A glutamate on one of the target's helices sat at the centre of this site, cupped by a heavy-chain loop that hydrogen-bonded to it through both backbone and side chain. The target was a toxin from Gammaproteobacteria, and the binder an antibody Fv. Every structure and every verdict on binding here came from computation, not experiment.

Target sequence: MVANTLVLKPRAEQDLERIFEYSYTEFGWQQAQQYISDLDQTFQTLAASTDLAINYDHVRPGLKAFPVGAHIVFFRATDTGIEVIRVLHQSMDYPRHV

Starting Fv: VH: QVHLEESGGGLVKPGGSLRLSCVASGFTFRFAEFSWIRQAPGKGLEWLSYISAIFGRTSNADSMKGRFTISRDNARSSLYLQVHSLRVEDTAVYYCARLTVDPKDLNPFYDHWGQGTLVTVSS VL: QSALTQPPSASGTPGQRVTISCSGSSSNIGREGVHWYQQLPGTAPKLLIYSNNKRPSGVPDRFSGSRSGTSASLAISGLRSEDEADYYCAAGGEDVPYAVFGTGTKVTVL

Predicted complex (target, then binder):
Amino acid sequence: MVANTLVLKPRAEQDLERIFEYSYTEFGWQQAQQYISDLDQTFQTLAASTDLAINYDHVRPGLKAFPVGAHIVFFRATDTGIEVIRVLHQSMDYPRHV
Amino acid sequence: QVHLEESGGGLVKPGGSLRLSCVASGFTFRFAEFSWIRQAPGKGLEWLSYISAIFGRTSNADSMKGRFTISRDNARSSLYLQVHSLRVEDTAVYYCARLTVDPKDLNPFYDHWGQGTLVTVSS
Amino acid sequence: QSALTQPPSASGTPGQRVTISCSGSSSNIGREGVHWYQQLPGTAPKLLIYSNNKRPSGVPDRFSGSRSGTSASLAISGLRSEDEADYYCAAGGEDVPYAVFGTGTKVTVL
């Protein structure tokens, strides 16, 4: 099996930073770490099987989405895996942020 | 109440090095993101470098690649910019600025700035 | 290529309305909010407007901002002598987790 690459775009990395801060402030360190770990596991799963995701081509060509917890992972497939574009709270107006 | 104070500027010869510091107070330093921004005399603002809060990711302007290194020390609530191989055109006031977002919009902006530290590069 | 472009100067007399444009691209202003900074002579920049049109506490309501397409505008109504300053727009972008600055506009009060 060829190793799948996972690339977090700079805005996605920033999204994770802010998700961690919120989770830490509201629920403590252990919960925040677990939630980030759950997101990372989802990224790895998607890198191996992009067909699990919802097609969002109507918002942006090639865009895919997958819900996890209170957030939605927005990404695109690459030749070797995925590129995570944003990780946004499910209540947000997605076209403005992707 | 949020306060940022730069230091470490001064006169230096071309080819020299400096370490600029930015000491912060009035907020939780480890959750804040920062940039260094400079302004040459009579010129506009130039973004130089960025550092993230939790994961320590950095980005640098292409023109500064390899000469400027941003870092942070959360225990001391301090941000640093190590500058090497200084040139006359690096003469500027250097600012640290805290980066944040509107939680509804997530667009990044600088809500607080230090007063700057002057670096003069001259023979 | 991705720099935010502003006119180098603008002027008005006291009481007038002055506007400053900021031109970007689909990858920055077209997707992101725009912010504005005021730099009074001899001082550090200060946040004036964030997320297109929001004013932080202490900024008078005669300062307003807008964004349309890939361009943004700052308006100063009721121009006062203390508004003489340099004004910078700024934005992030698709690959930019930080904000970078426009070219700056010097406002002169005549």

Numbering runs sequentially along each chain, rather than by an antibody scheme. The central glutamate was target E17, held by heavy-chain residues 52 to 55 of CDR-H2. The light chain faced target K9, P10, R11, Q14 and R60. Each mutant was compared with the parent, meaning the best design up to that point.

Heavy-chain I54->M / light-chain E94->G ranked far worse. I54 had rested against target E17 and F20, while E94 in CDR-L3 formed a salt bridge with target R60. Methionine is more flexible than isoleucine, and glycine removes the charge and loosens the loop. Either could have mattered, but the mutant could not be placed reliably on the target.

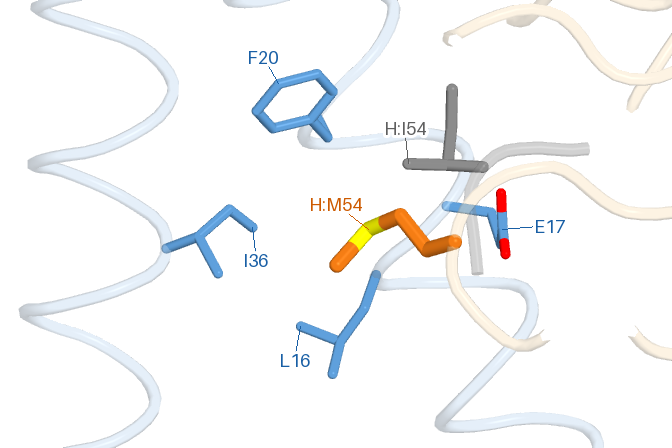
Heavy-chain I54->M near target L16, E17, F20 and I36, with the old side chain gray, the new one orange and target residues blue. These views use one predicted model apiece and draw its polar contacts as dashes; some don't hold up in repeat predictions, and the text doesn't count them.

Heavy-chain A53->G/I54->Y/K104->E ranked better and became the parent. Y54 kept the backbone hydrogen bond to target E17 and lay against F20, plausibly a good aromatic pairing. G53 gave up alanine's backbone bond to E17, and position 104 in CDR-H3 only grazed the target with either charge. Light-chain G93 also lost its backbone bond to target R11. With no clear gain in contacts, no single edit could take the credit.

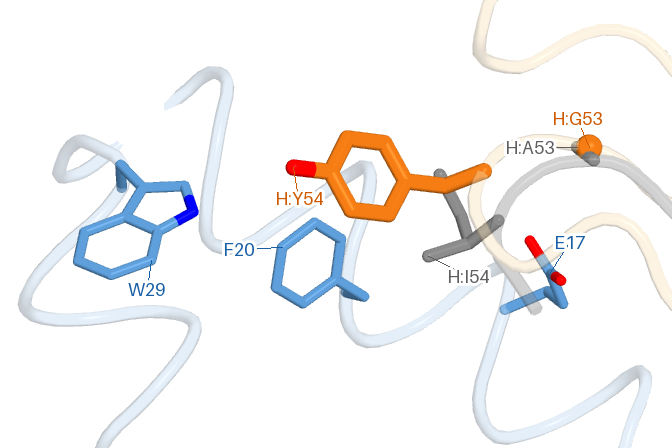
Heavy-chain I54->Y and A53->G beside target E17, F20 and W29.

Light-chain R31->P/E94->D was predicted to impair binding. R31 in CDR-L1 had hydrogen-bonded to the backbone of target V98, despite sitting near the like-charged R60, and E94 had paired with R60. Neither replacement held a lasting contact: proline has no hydrogen-bond donor, and aspartate may have been too short. New packing of heavy-chain P108 on target R11 did not make up the difference.

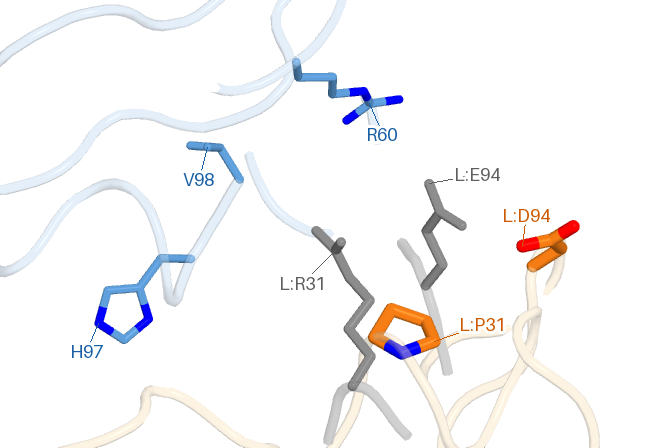
Light-chain R31->P and E94->D with target R60, H97 and V98.

Heavy-chain F55->K/L106->N ranked worse. F55 had packed against target E17 and F20, and L106 in CDR-H3 against M92, with their backbones bonding to E17 and R11 respectively. No dependable pose emerged, but polar replacements probably suited these hydrophobic contacts poorly.

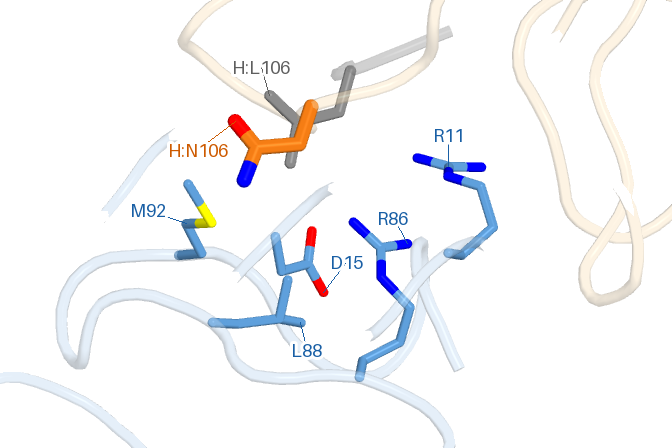
Heavy-chain L106->N among target R11, D15, R86, L88 and M92.

For heavy-chain F31->Y / light-chain P97->H, the prediction was greatly impaired binding. F31 in CDR-H1 had nestled against target F20, E21 and Y24. P97 had packed on target P10 and made a backbone bond to Q14. The added hydroxyl may have lacked room, or CDR-L3 may have needed proline's rigidity. The complex was too uncertain to tell.

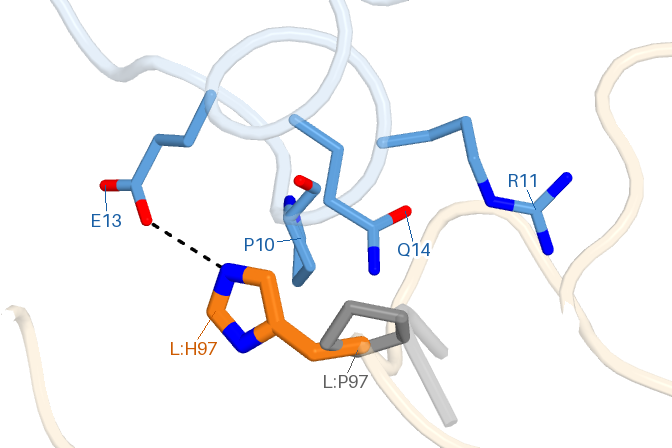
Light-chain P97->H near target P10, R11, E13 and Q14.

Heavy-chain Y54->Q/F55->D ranked far below the parent. Both rings that had met target F20 were gone, and a negative charge was introduced into the loop holding E17. Lost packing and repulsion were likely causes, though the mutant's placement was unresolved.

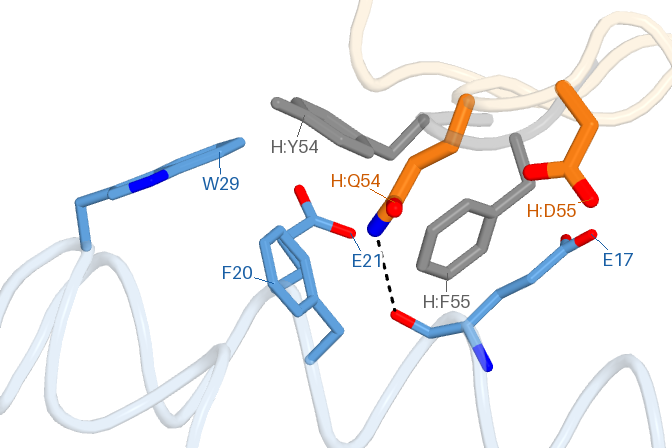
Heavy-chain Y54->Q and F55->D with target E17, F20, E21 and W29.

Heavy-chain F31->L/F55->I / light-chain R31->E also ranked far worse. Smaller aliphatic side chains replaced two rings around target F20. Glutamate might have complemented target R60, but it could not donate arginine's hydrogen bond to V98. Without a trustworthy pose, these effects could not be separated.

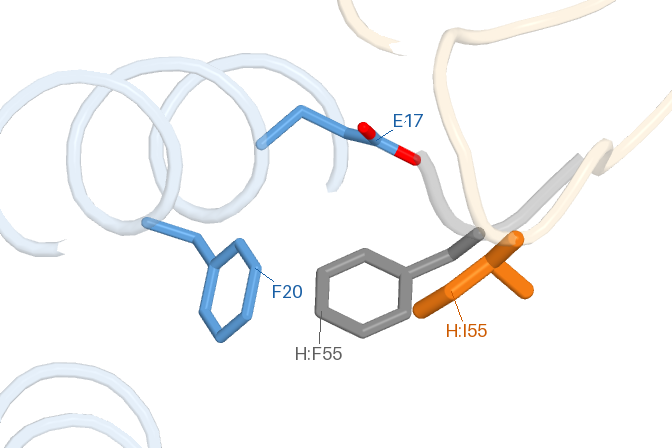
Heavy-chain F55->I, laid onto the earlier design's pose, beside target E17 and F20.

Heavy-chain E33->V/Y54->F ranked about level with the parent, which was retained. F54 preserved the backbone bond to target E17 and the packing on F20, suggesting that the ring mattered more than its hydroxyl. V33 lost glutamate's hydrogen bond to target Q14 and salt bridge with R18. Those polar contacts may have been worth little, since such groups also bond well to water, unless the two edits offset each other.

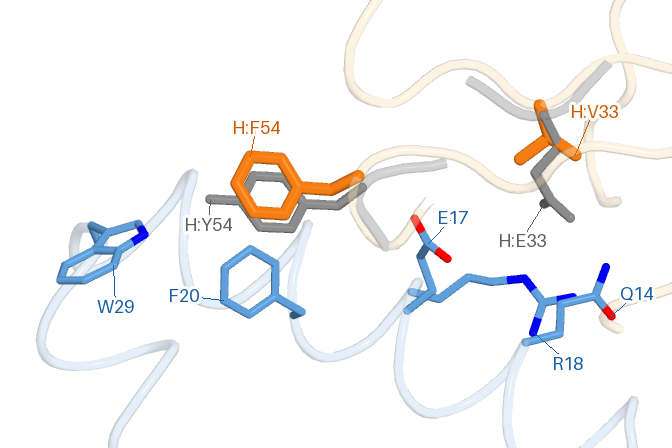
Heavy-chain Y54->F and E33->V with target Q14, E17, R18, F20 and W29.

Heavy-chain G56->Y / light-chain D95->L/P97->Q was predicted to impair binding severely. G56 had only brushed target E17, D95 had formed a salt bridge with K9, and P97 had rested on P10. The mutant had no credible docked arrangement. Besides removing a charge pair, it replaced a glycine and a proline, residues that often set a loop's shape.

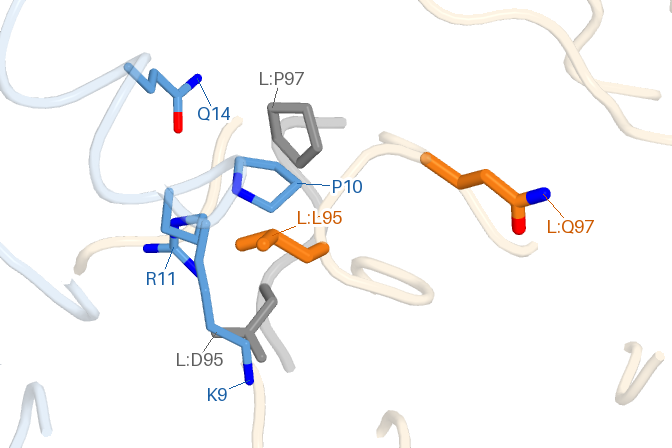
Light-chain D95->L and P97->Q, laid onto the earlier design's pose, near target K9, P10, R11 and Q14.

Heavy-chain F55->Y/L106->D ranked far worse. F55 had lain against target E17 and F20, where an extra hydroxyl might not fit. Aspartate, like asparagine earlier, was a poor chemical substitute for leucine against target M92. Both explanations stayed tentative because the pose was unreliable.

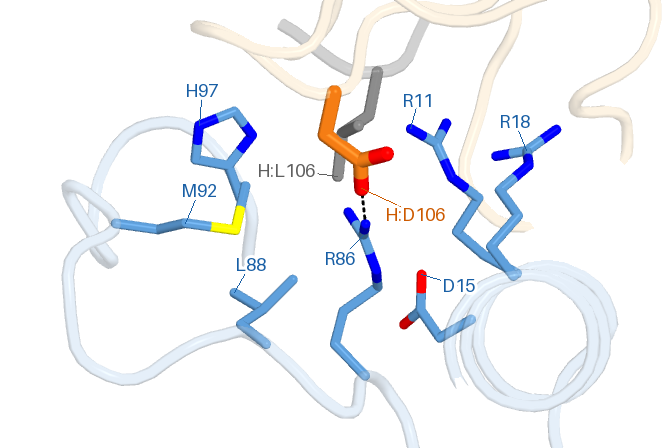
Heavy-chain L106->D among target R11, D15, R18, R86, L88, M92 and H97.

Heavy-chain N107->D / light-chain E32->Y ranked far better and became the new parent. Position 107 remained at the fringe of target R11, whereas Y32 in CDR-L1 traded a salt bridge with R11 for packing against it. Light-chain G93 regained its backbone bond to R11 and P97 packed on it too, while heavy-chain L106 lost its own bond there. An aromatic face can cradle arginine's flat guanidinium group, so a snugger enclosure of R11 was a plausible explanation. D107 may also have helped by supplying nearby negative charge.

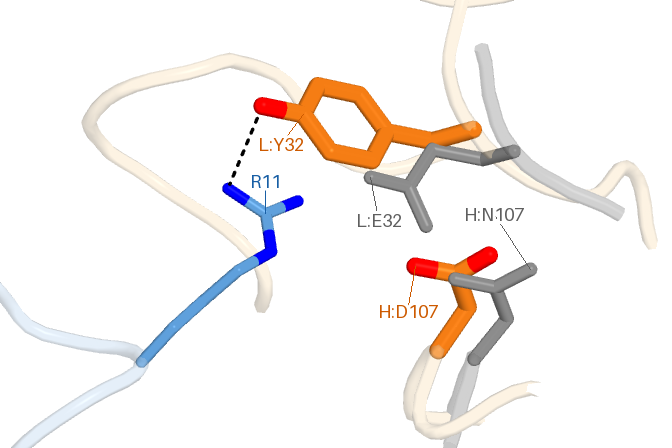
Light-chain E32->Y and heavy-chain N107->D around target R11.

Heavy-chain R57->K / light-chain D95->V ranked far worse. K57 in CDR-H2 kept both the packing and the salt bridge with target E13. V95 lost the salt bridge with target K9 and merely skimmed P10. That loss was the more visible cause, although lysine could also have been a weaker partner than arginine.

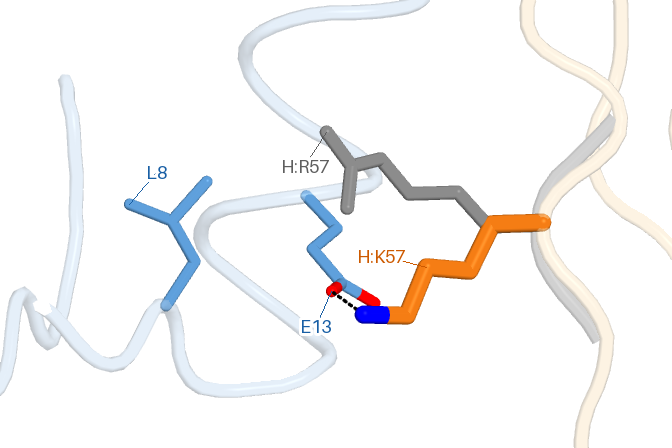
Heavy-chain R57->K beside target L8 and E13.

Heavy-chain F55->I/P103->D / light-chain R31->E was predicted to impair binding greatly. In this parent, F55 reached target I36 as well as E17 and F20, P103 lay at the edge of M92, and R31 still bonded to V98. The mutant's position was uncertain, but it shared F55->I and R31->E with an earlier poorly ranked mutant, casting suspicion on one or both.

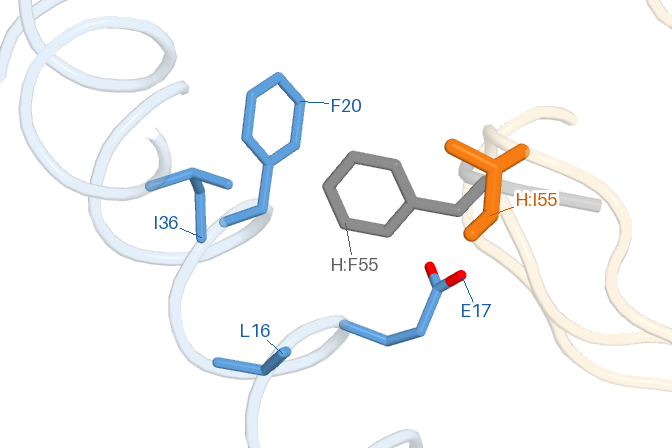
Heavy-chain F55->I, laid onto the earlier design's pose, with target L16, E17, F20 and I36.

Heavy-chain F31->L / light-chain R31->E fell far below the parent. The ring against target F20, E21 and Y24 and the donor to V98 were both removed, and no convincing complex formed in the model. This pair was thus damaging even with heavy-chain F55 intact, though neither edit was tested alone.

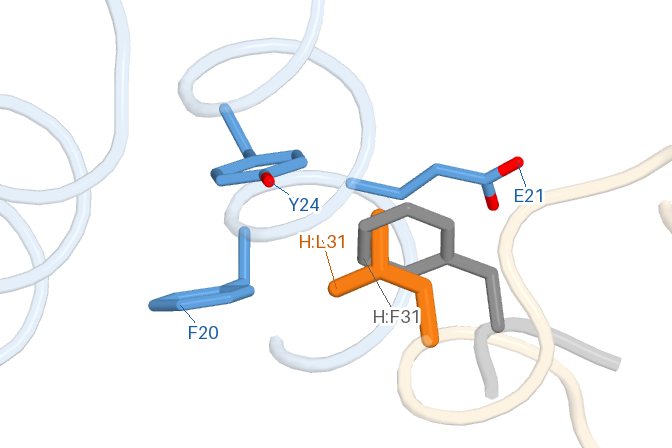
Heavy-chain F31->L against target F20, E21 and Y24.

Heavy-chain G53->F/R57->S ranked far worse. F53 made a backbone bond to target E17 and packed on E17, F20 and E21. However, heavy-chain F31 and F55 lost their hold on F20, and Y54 lost a hydrogen bond it had made to target W29 in the parent. The new ring seemed to have displaced its neighbours. Meanwhile, S57 offered target E13 only a hydrogen bond in place of a salt bridge.

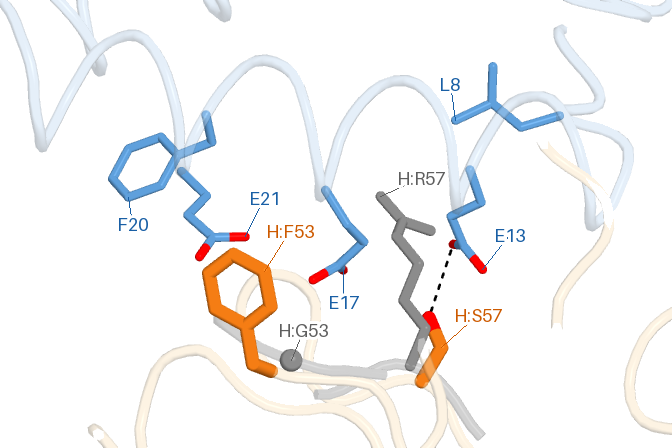
Heavy-chain G53->F and R57->S with target L8, E13, E17, F20 and E21.

The best design overall carried heavy-chain A53->G/I54->Y/K104->E/N107->D / light-chain E32->Y. It ranked far better than the start, with a moderately confident predicted interface.

Final Fv: VH: QVHLEESGGGLVKPGGSLRLSCVASGFTFRFAEFSWIRQAPGKGLEWLSYISGYFGRTSNADSMKGRFTISRDNARSSLYLQVHSLRVEDTAVYYCARLTVDPEDLDPFYDHWGQGTLVTVSS VL: QSALTQPPSASGTPGQRVTISCSGSSSNIGRYGVHWYQQLPGTAPKLLIYSNNKRPSGVPDRFSGSRSGTSASLAISGLRSEDEADYYCAAGGEDVPYAVFGTGTKVTVL

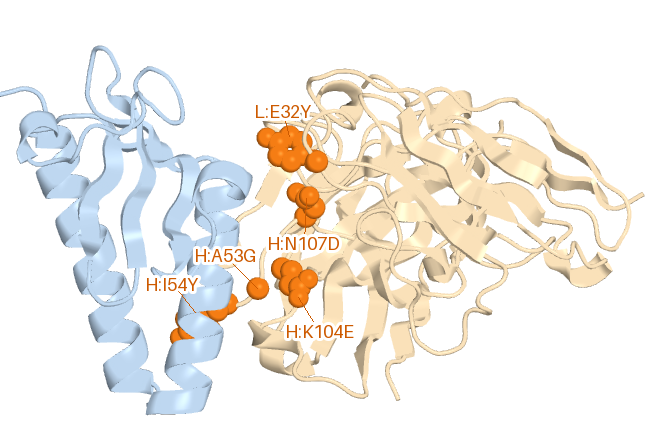
The final complex, with the target pale blue, the binder pale orange and side chains that differ from the start as orange spheres.

Because edits always came in groups, the lessons for single positions remain inferences. The predictions favored aromatic rings around target F20: phenylalanine at heavy-chain 31 and 55, and tyrosine or phenylalanine at 54. They also favored a small residue at heavy-chain 53, within the loop holding target E17, and leucine at 106 against M92. Target R11 was best served by light-chain Y32, G93 and P97, with heavy-chain D107 nearby.

The preferred designs kept heavy-chain R57 paired with target E13, light-chain D95 with K9 and light-chain E94 with R60, along with the bond from light-chain R31 to V98. Heavy-chain E33 appeared more dispensable. The predictions argued against polar residues at heavy-chain 55 or 106, crowding the rings around F20, replacing light-chain P97, and reversing the charge of light-chain R31 just because an arginine on the target lay close.